Side-chain substitutions in a minibinder against a DinB family protein

The surface that the binder covers on its target, a DinB family protein from Acidobacteriota, is made of helices and neighbouring loops. It mixes aliphatic and aromatic side chains with histidines, glutamines and arginines.

The target sequence is MLALLQDLVQHKAYANAALLRAIREHEAAAQDDELRQLLHHIILANRFWLMLTLGRPFAREEEARIPESLAGIAARYRETHAQELEWISQAQESDLARMLETPFIPGRSFSVAQALMQVCLHSQGHRAQCASRLRLLGGTPPATDFILWLMERPLADWS

The 65-residue binder starts as MRTTEELKALVSPRLLRFLAEVARANPELDEADLAFLFDLFSSETGEEPREIGREVGRAVRRAAQ

Computed backbone of the complex, before any changes:
């Protein structure tokens, strides 16, 4: 379980970085408010599940503020993914079984493994929405299929 | 502002039902809290996800009052 989740989390970082680069490289997309909102929506969920996994507070009102620039959003992605990757690189299988609770989902608990799976699936769905919007605006979505990523396991490129 | 029926055409009825139950069980959660929960679970929001999330949060909060 751990090795697969490590791959999924690494791929998520790679795919998000590739998407952000493709959006930045197409001016109409880089200035598009709907893409900015979708990109923030992805990272908001990423940060929620990560903070819950780390046992850190999640300040919903502060987290809900959308950075005014794509560069600000990209910085938040880079920071968040770096923290998540650092954590999972040190994790053991028993850490994945730990149960999480939050007042936002009362009466329910989820394992760390389930939370990581949720954030990967949620991110993939919204990345597809961003890719469709990018294509509509005349840009070229990146190739981020997980099986293609597995060929070389390229690192996320935030440059 | 969309009605609950109009929102059902844009978002999962299962998610709306879950959020309505959360709102009823937790009167301290405001509209913004419920909009945030929508964001956490929805992978299909379409365009203007903030606007739809706010409308969902408002609709489920009002229905629980």
């Amino acid at each position: 379980m751990l090795a697969l989740l490590q791959d999924l989390v690494q791929h998520k970082a790679y795919a998000n970085a590739a998407l952000l680069r493709a959006i930045r490289e197409h001016e109409a997309a880089a200035q598009d408010d709907e893409l900015r909102q979708l990109l923030h929506h992805i990272i908001l969920a990423n940060r929620f599940w990560l903070m819950l996994t780390l046992g850190r507070p999640f300040a919903r009102e502060e987290e809900a503020r959308i950075p005014e620039s794509l560069a600000g959003i990209a910085a938040r992605y880079r920071e968040t993914h770096a923290q998540e990757l650092e954590w999972i690189s040190q994790a053991q299988e028993s850490d994945l079984a730990r149960m999480l609770e939050t007042p936002f989902i009362p009466g329910r608990s989820f394992s760390v493994a389930q939370a990581l799976m949720q954030v990967c699936l949620h991110s993939q769905g919204h990345r597809a929405q961003c890719a469709s919007r990018l294509r509509l605006l005349g840009g070229t979505p990146p190739a981020t299929d997980f099986i293609l990523w597995l060929m070389e396991r390229p690192l996320a490129d935030w440059s | 502002m969309r009605t609950t029926e109009e929102l059902k055409a844009l978002v999962s009825p299962r998610l709306l039902r879950f959020l309505a139950e959360v709102a009823r069980a937790n009167p301290e959660l405001d509209e913004a809290d419920l909009a945030f929960l929508f964001d956490l679970f929805s992978s299909e929001t379409g365009e203007e996800p903030r606007e739809i999330g706010r409308e969902v949060g408002r609709a489920v909060r009002r229905a629980a009052q």

Every structure and outcome here is a computational prediction, with no laboratory measurement behind it. The starting design, which has no reliable predicted placement on the target, serves as the first lead. Each step alters the current lead and is judged against it.

The first step makes V22→S in the binder's second helix, where the valine has no contacts that can be assigned with confidence. The modelled interface improves greatly, and the variant becomes the lead. S22 hydrogen-bonds to the backbone of target F104 and rests against P106. A small side chain with a hydroxyl probably suits this spot because it can approach the target loop closely and satisfy an exposed backbone group.

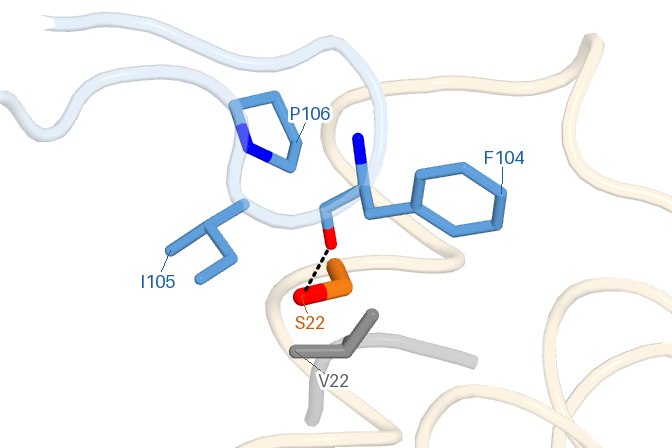
V22→S beside target F104, I105 and P106, with the old side chain in gray, the new one in orange and target residues in blue. The close-ups each come from a single predicted structure, whose polar contacts are dashed; the discussion ignores those that don't recur across predictions.

N26→S shortens a binder loop residue that hydrogen-bonds to the backbone of target P103 and lies against P106. The modelled interface deteriorates, so N26 stays. Serine keeps the hydrogen bond but loses the P106 contact, suggesting that asparagine's extra reach matters.

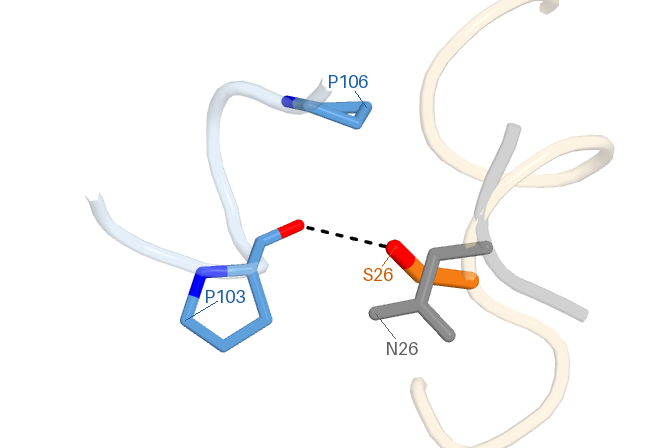
N26→S with target P103 and P106.

The next step combines F18→R, L29→R, F36→W and L40→V. In the lead, F18 touches target I105, and L29 touches target F104. On the third helix, F36 sits among target L44, F48, F58, R60 and F104, while L40 meets target A45 and F48. The modelled interface deteriorates sharply, and the set is dropped. No dependable placement remains. Putting charges on nonpolar contacts while resizing other packing residues is plausibly too disruptive, though the blame cannot be apportioned.

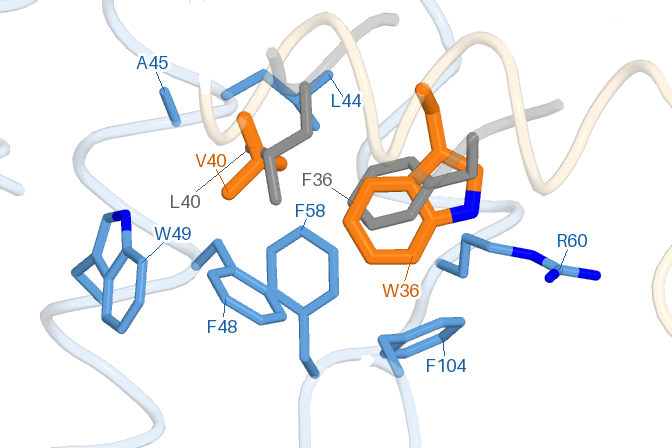
F36→W and L40→V with target L44, A45, F48, W49, F58, R60 and F104.

A25→L enlarges a second-helix residue lying against target P106, and S43→D changes a loop residue whose backbone hydrogen-bonds to target Q129. The modelled interface improves, and both are carried forward. L25 still meets P106, whereas D43 only grazes target H126 and Q129. Leucine may cover the proline ring more fully, but neither substitution is tested alone.

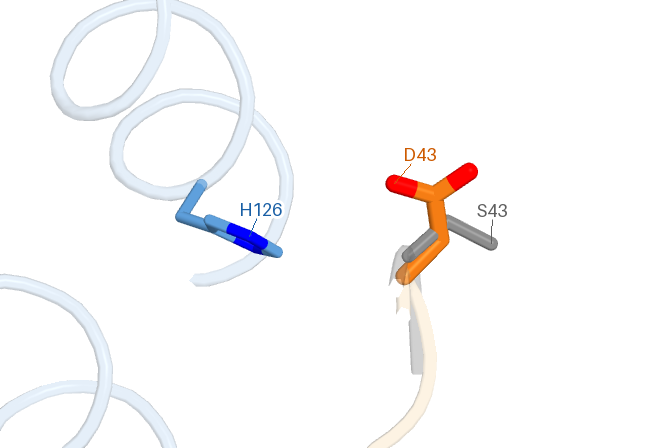
S43→D near target H126.

S22→V and D43→S then restore two starting residues, replacing the serine at target F104 and P106 and the aspartate near target H126 and Q129. The modelled interface deteriorates severely, and the lead stands. The binder again lacks a credible placement, so L25 cannot hold it there unaided. Loss of the serine's hydrogen bond is a likely contributor.

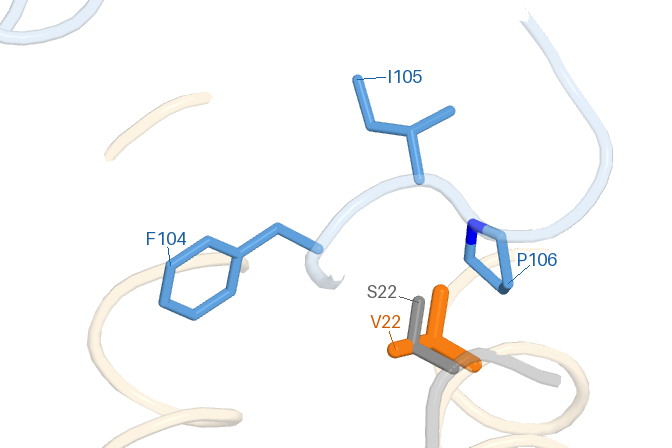
S22→V with target F104, I105 and P106.

G46→Y puts an aromatic ring on a loop glycine that brushes target Q37. The modelled interface deteriorates, and glycine is retained. The tyrosine finds no steady partner, binder T45 leaves target L38 and H41, and binder S22 loses its hydrogen bond. The loop may need glycine's backbone freedom to lie against the target.

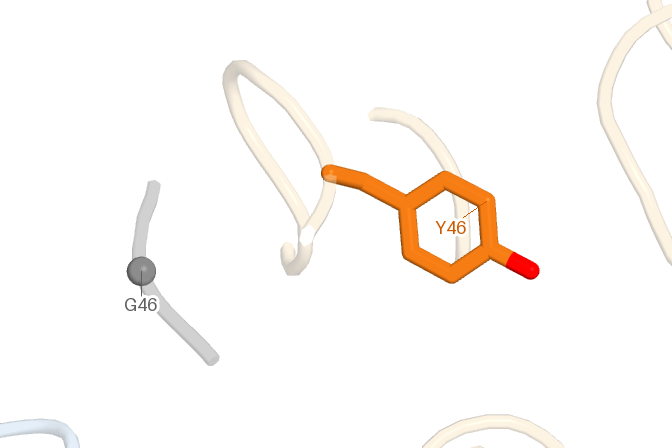
G46→Y, with the old binder laid onto the new pose and no target residue near enough to draw.

L25→K, L40→R, D43→E and T45→A follow together. The old residues contact, respectively, target P106; A45 and F48; H126 and Q129, faintly; and L38 and H41. The modelled interface deteriorates greatly, and none is kept. The new residues retain those partners, R40 adds target L44, and the backbone of binder E47 bonds to target Q37, although binder S22 slips off P106. The contacts alone explain little, but holding charged side chains against nonpolar surface is probably costly.

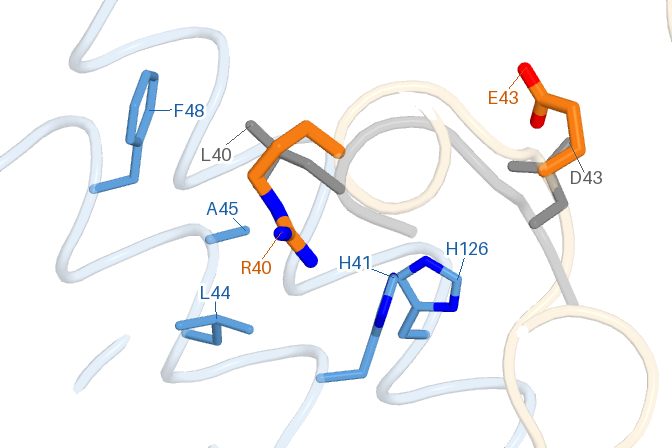
L40→R and D43→E with target H41, L44, A45, F48 and H126.

T45→V swaps a hydroxyl for a methyl group on the loop residue touching target L38 and H41. The modelled interface improves, giving a new lead. V45 keeps both contacts and adds target Q37. Since the two side chains have nearly the same shape, this site appears to prefer a nonpolar surface.

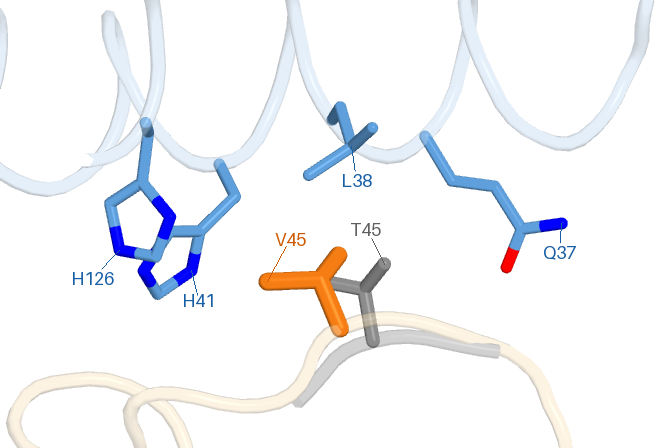
T45→V with target Q37, L38, H41 and H126.

The following step makes K8→A in the first helix, F18→V in the second, and P49→E and R62→E in the fourth. Of the old residues only F18 has a steady contact, with target I105. The modelled interface improves, and all four enter the lead. None of the new side chains steadily touches the target, but binder L37 now reaches I105. Repacking there, or a change in helix stability or overall charge, could be responsible.

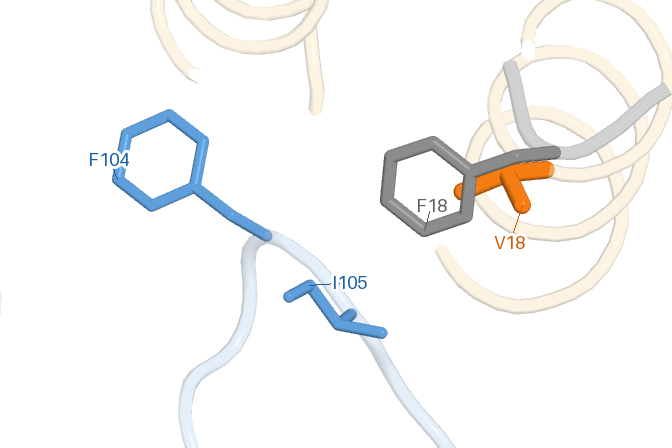
F18→V near target F104 and I105.

F36→W is now tried alone, at the phenylalanine surrounded by target L44, F48, F58, R60 and F104. The modelled interface deteriorates, so F36 remains. Tryptophan loses L44 while keeping the other partners, which suggests that its larger ring cannot settle as well into the pocket.

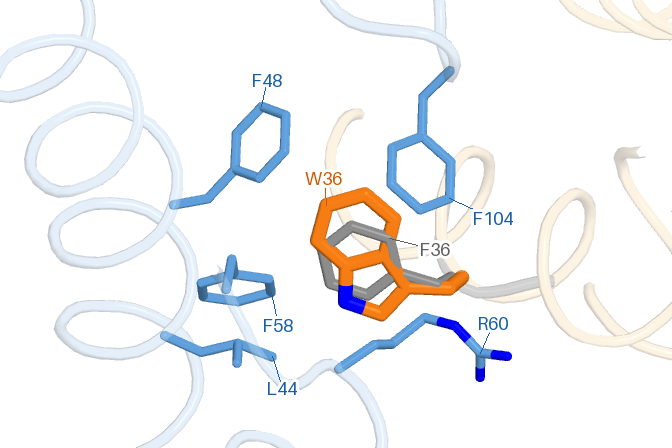
F36→W among target L44, F48, F58, R60 and F104.

V18→F changes a residue with no steady target contact, while S22→P replaces the serine at target F104 and P106. With this pair the modelled interface deteriorates, and the lead is unchanged. F18 regains target I105 as binder L37 loses it. P22 still touches P106 but cannot donate the hydrogen bond, and it may also strain the helix.

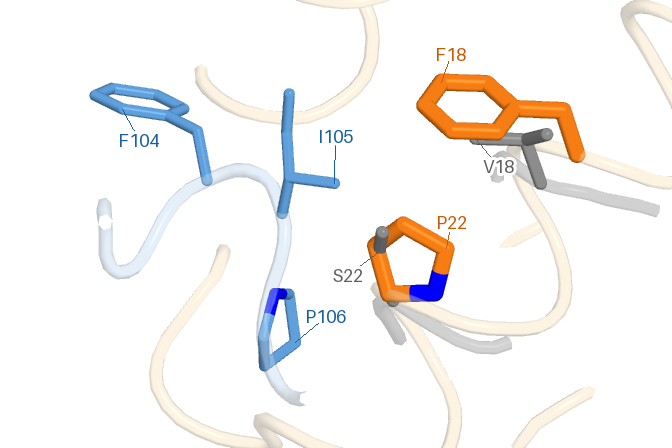
S22→P and V18→F with target F104, I105 and P106.

S22→V, made by itself, replaces that same serine hydrogen-bonded to target F104. The modelled interface deteriorates greatly, and serine stays. Valine touches target F104 and P106 without the hydrogen bond. Binder E21 loses its salt bridge to target R108, and binder N26 and D33 lose their packing against target P106 and F104, respectively. A new salt bridge from binder D30 to target R60 does not compensate. The serine seems to set the position of its neighbours along the target loop.

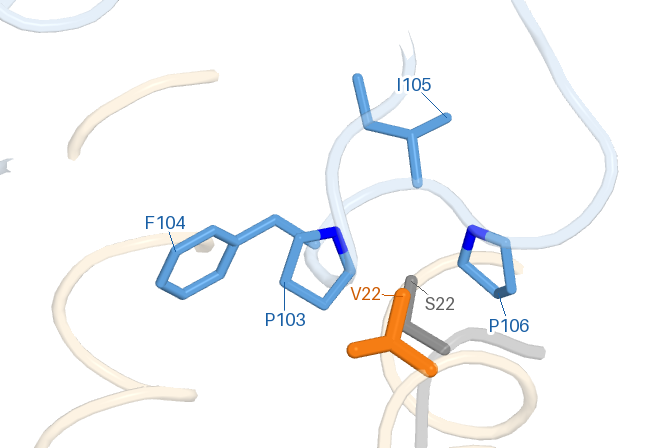
S22→V with target P103, F104, I105 and P106.

D33→W, F36→L, F41→I and D43→W come next. D33 forms a salt bridge with target R60 and touches F104, F36 fills its pocket, F41 meets target I105, and the D43 backbone now bonds to target Q129. The modelled interface deteriorates sharply, and the variant is discarded. Its placement is unreliable, plausibly because a charge pair and aromatic packing are removed together.

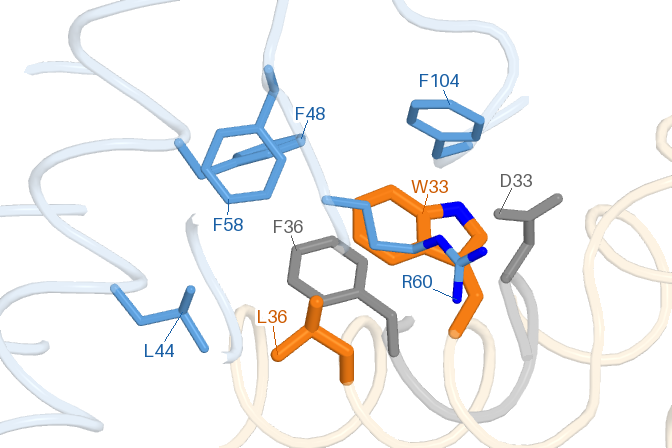
F36→L and D33→W with target L44, F48, F58, R60 and F104.

L25→R, N26→T, L29→V and L37→F all face one target loop, where L25 touches P106, N26 engages P103 and P106, L29 meets F104, and L37 meets F104 and I105. The modelled interface deteriorates by a wide margin, leaving the lead in place. R25, V29 and F37 keep the old partners, but T26 only skims the loop and forms no hydrogen bond. Binder S22 shifts from target P106 toward P103, the salt bridge to target R108 breaks, and binder F36 leaves target F48. Despite some new contacts, such as binder F41 with target W49, the binder appears to sit less well.

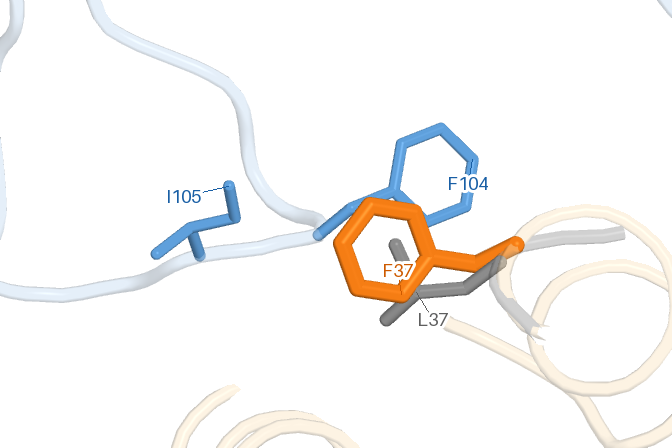
L37→F with target F104 and I105.

F36→N replaces the pocket phenylalanine, and S42→N changes a loop residue in marginal contact with target H41 and H126. The modelled interface deteriorates severely, and neither is adopted. No trustworthy placement survives, most likely because a small polar amide cannot fill a largely hydrophobic pocket, although position 42 may contribute.

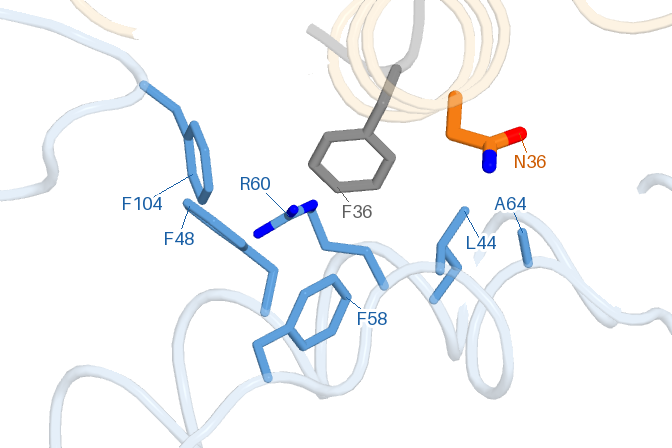
F36→N with target L44, F48, F58, R60, A64 and F104.

S22→T adds a methyl group to the serine at target F104 and P106, while L37→V shortens the leucine on target F104 and I105. The modelled interface deteriorates greatly, so the lead holds. T22 preserves the hydrogen bond, but V37 misses I105, binder N26 leaves P106, and the salt bridge to target R108 is lost. The hydrogen bond alone is evidently insufficient. Crowding at 22, a gap at 37, or both may be the cause.

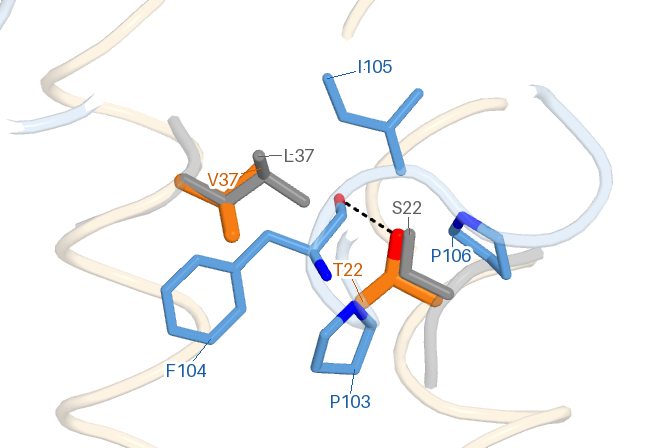
S22→T and L37→V with target P103, F104, I105 and P106.

R50→K alters a fourth-helix arginine that hydrogen-bonds to target Q37. The modelled interface is essentially unchanged, and R50 is kept. Lysine only brushes target Q37 and I66, implying that the hydrogen bond contributes little.

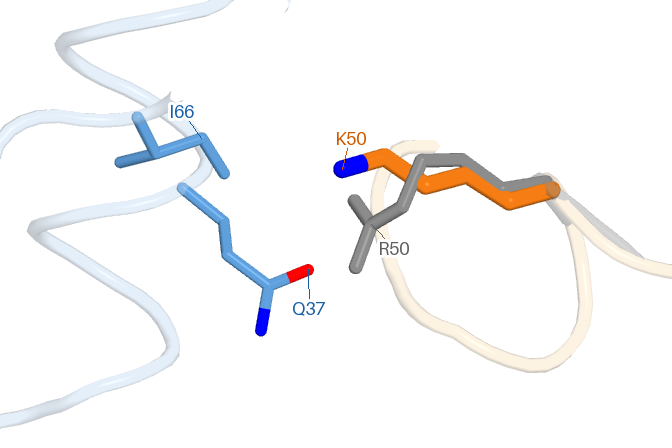
R50→K with target Q37 and I66.

The best design overall carries K8→A, F18→V, V22→S, A25→L, S43→D, T45→V, P49→E and R62→E. Its modelled interface is confidently placed and greatly improved over the start.

Its sequence is MRTTEELAALVSPRLLRVLAESARLNPELDEADLAFLFDLFSDEVGEEEREIGREVGRAVREAAQ

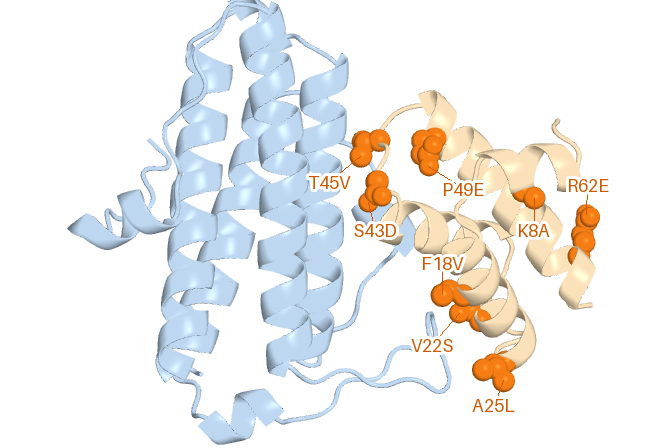
The final complex, with the target in pale blue, the binder in pale orange and side chains that differ from the start as orange spheres.

The predictions favor a binder that fits closely along the target loop from P103 to P106. This calls for serine at binder position 22 and asparagine at 26, each hydrogen-bonding to the target backbone. Leucines at 25, 29 and 37 and phenylalanine at 41 supply nonpolar cover, though their individual contributions are untested. The pocket formed by target L44, F48, F58, R60 and F104 is best served, among the residues tried, by phenylalanine at 36, with binder L40 packing alongside. Binder E21 and D33 pair with target R108 and R60. In the following binder loop, valine at 45 suits target L38 and H41, and glycine is preferred to tyrosine at 46, while position 50 accepts either arginine or lysine.

The predictions weigh against losing the hydroxyl at 22, shortening 26 or enlarging 36. Less certainly, because the evidence comes from combined substitutions, they also disfavor charges at the nonpolar contacts, smaller side chains at 36 and 37, and extra bulk at 22.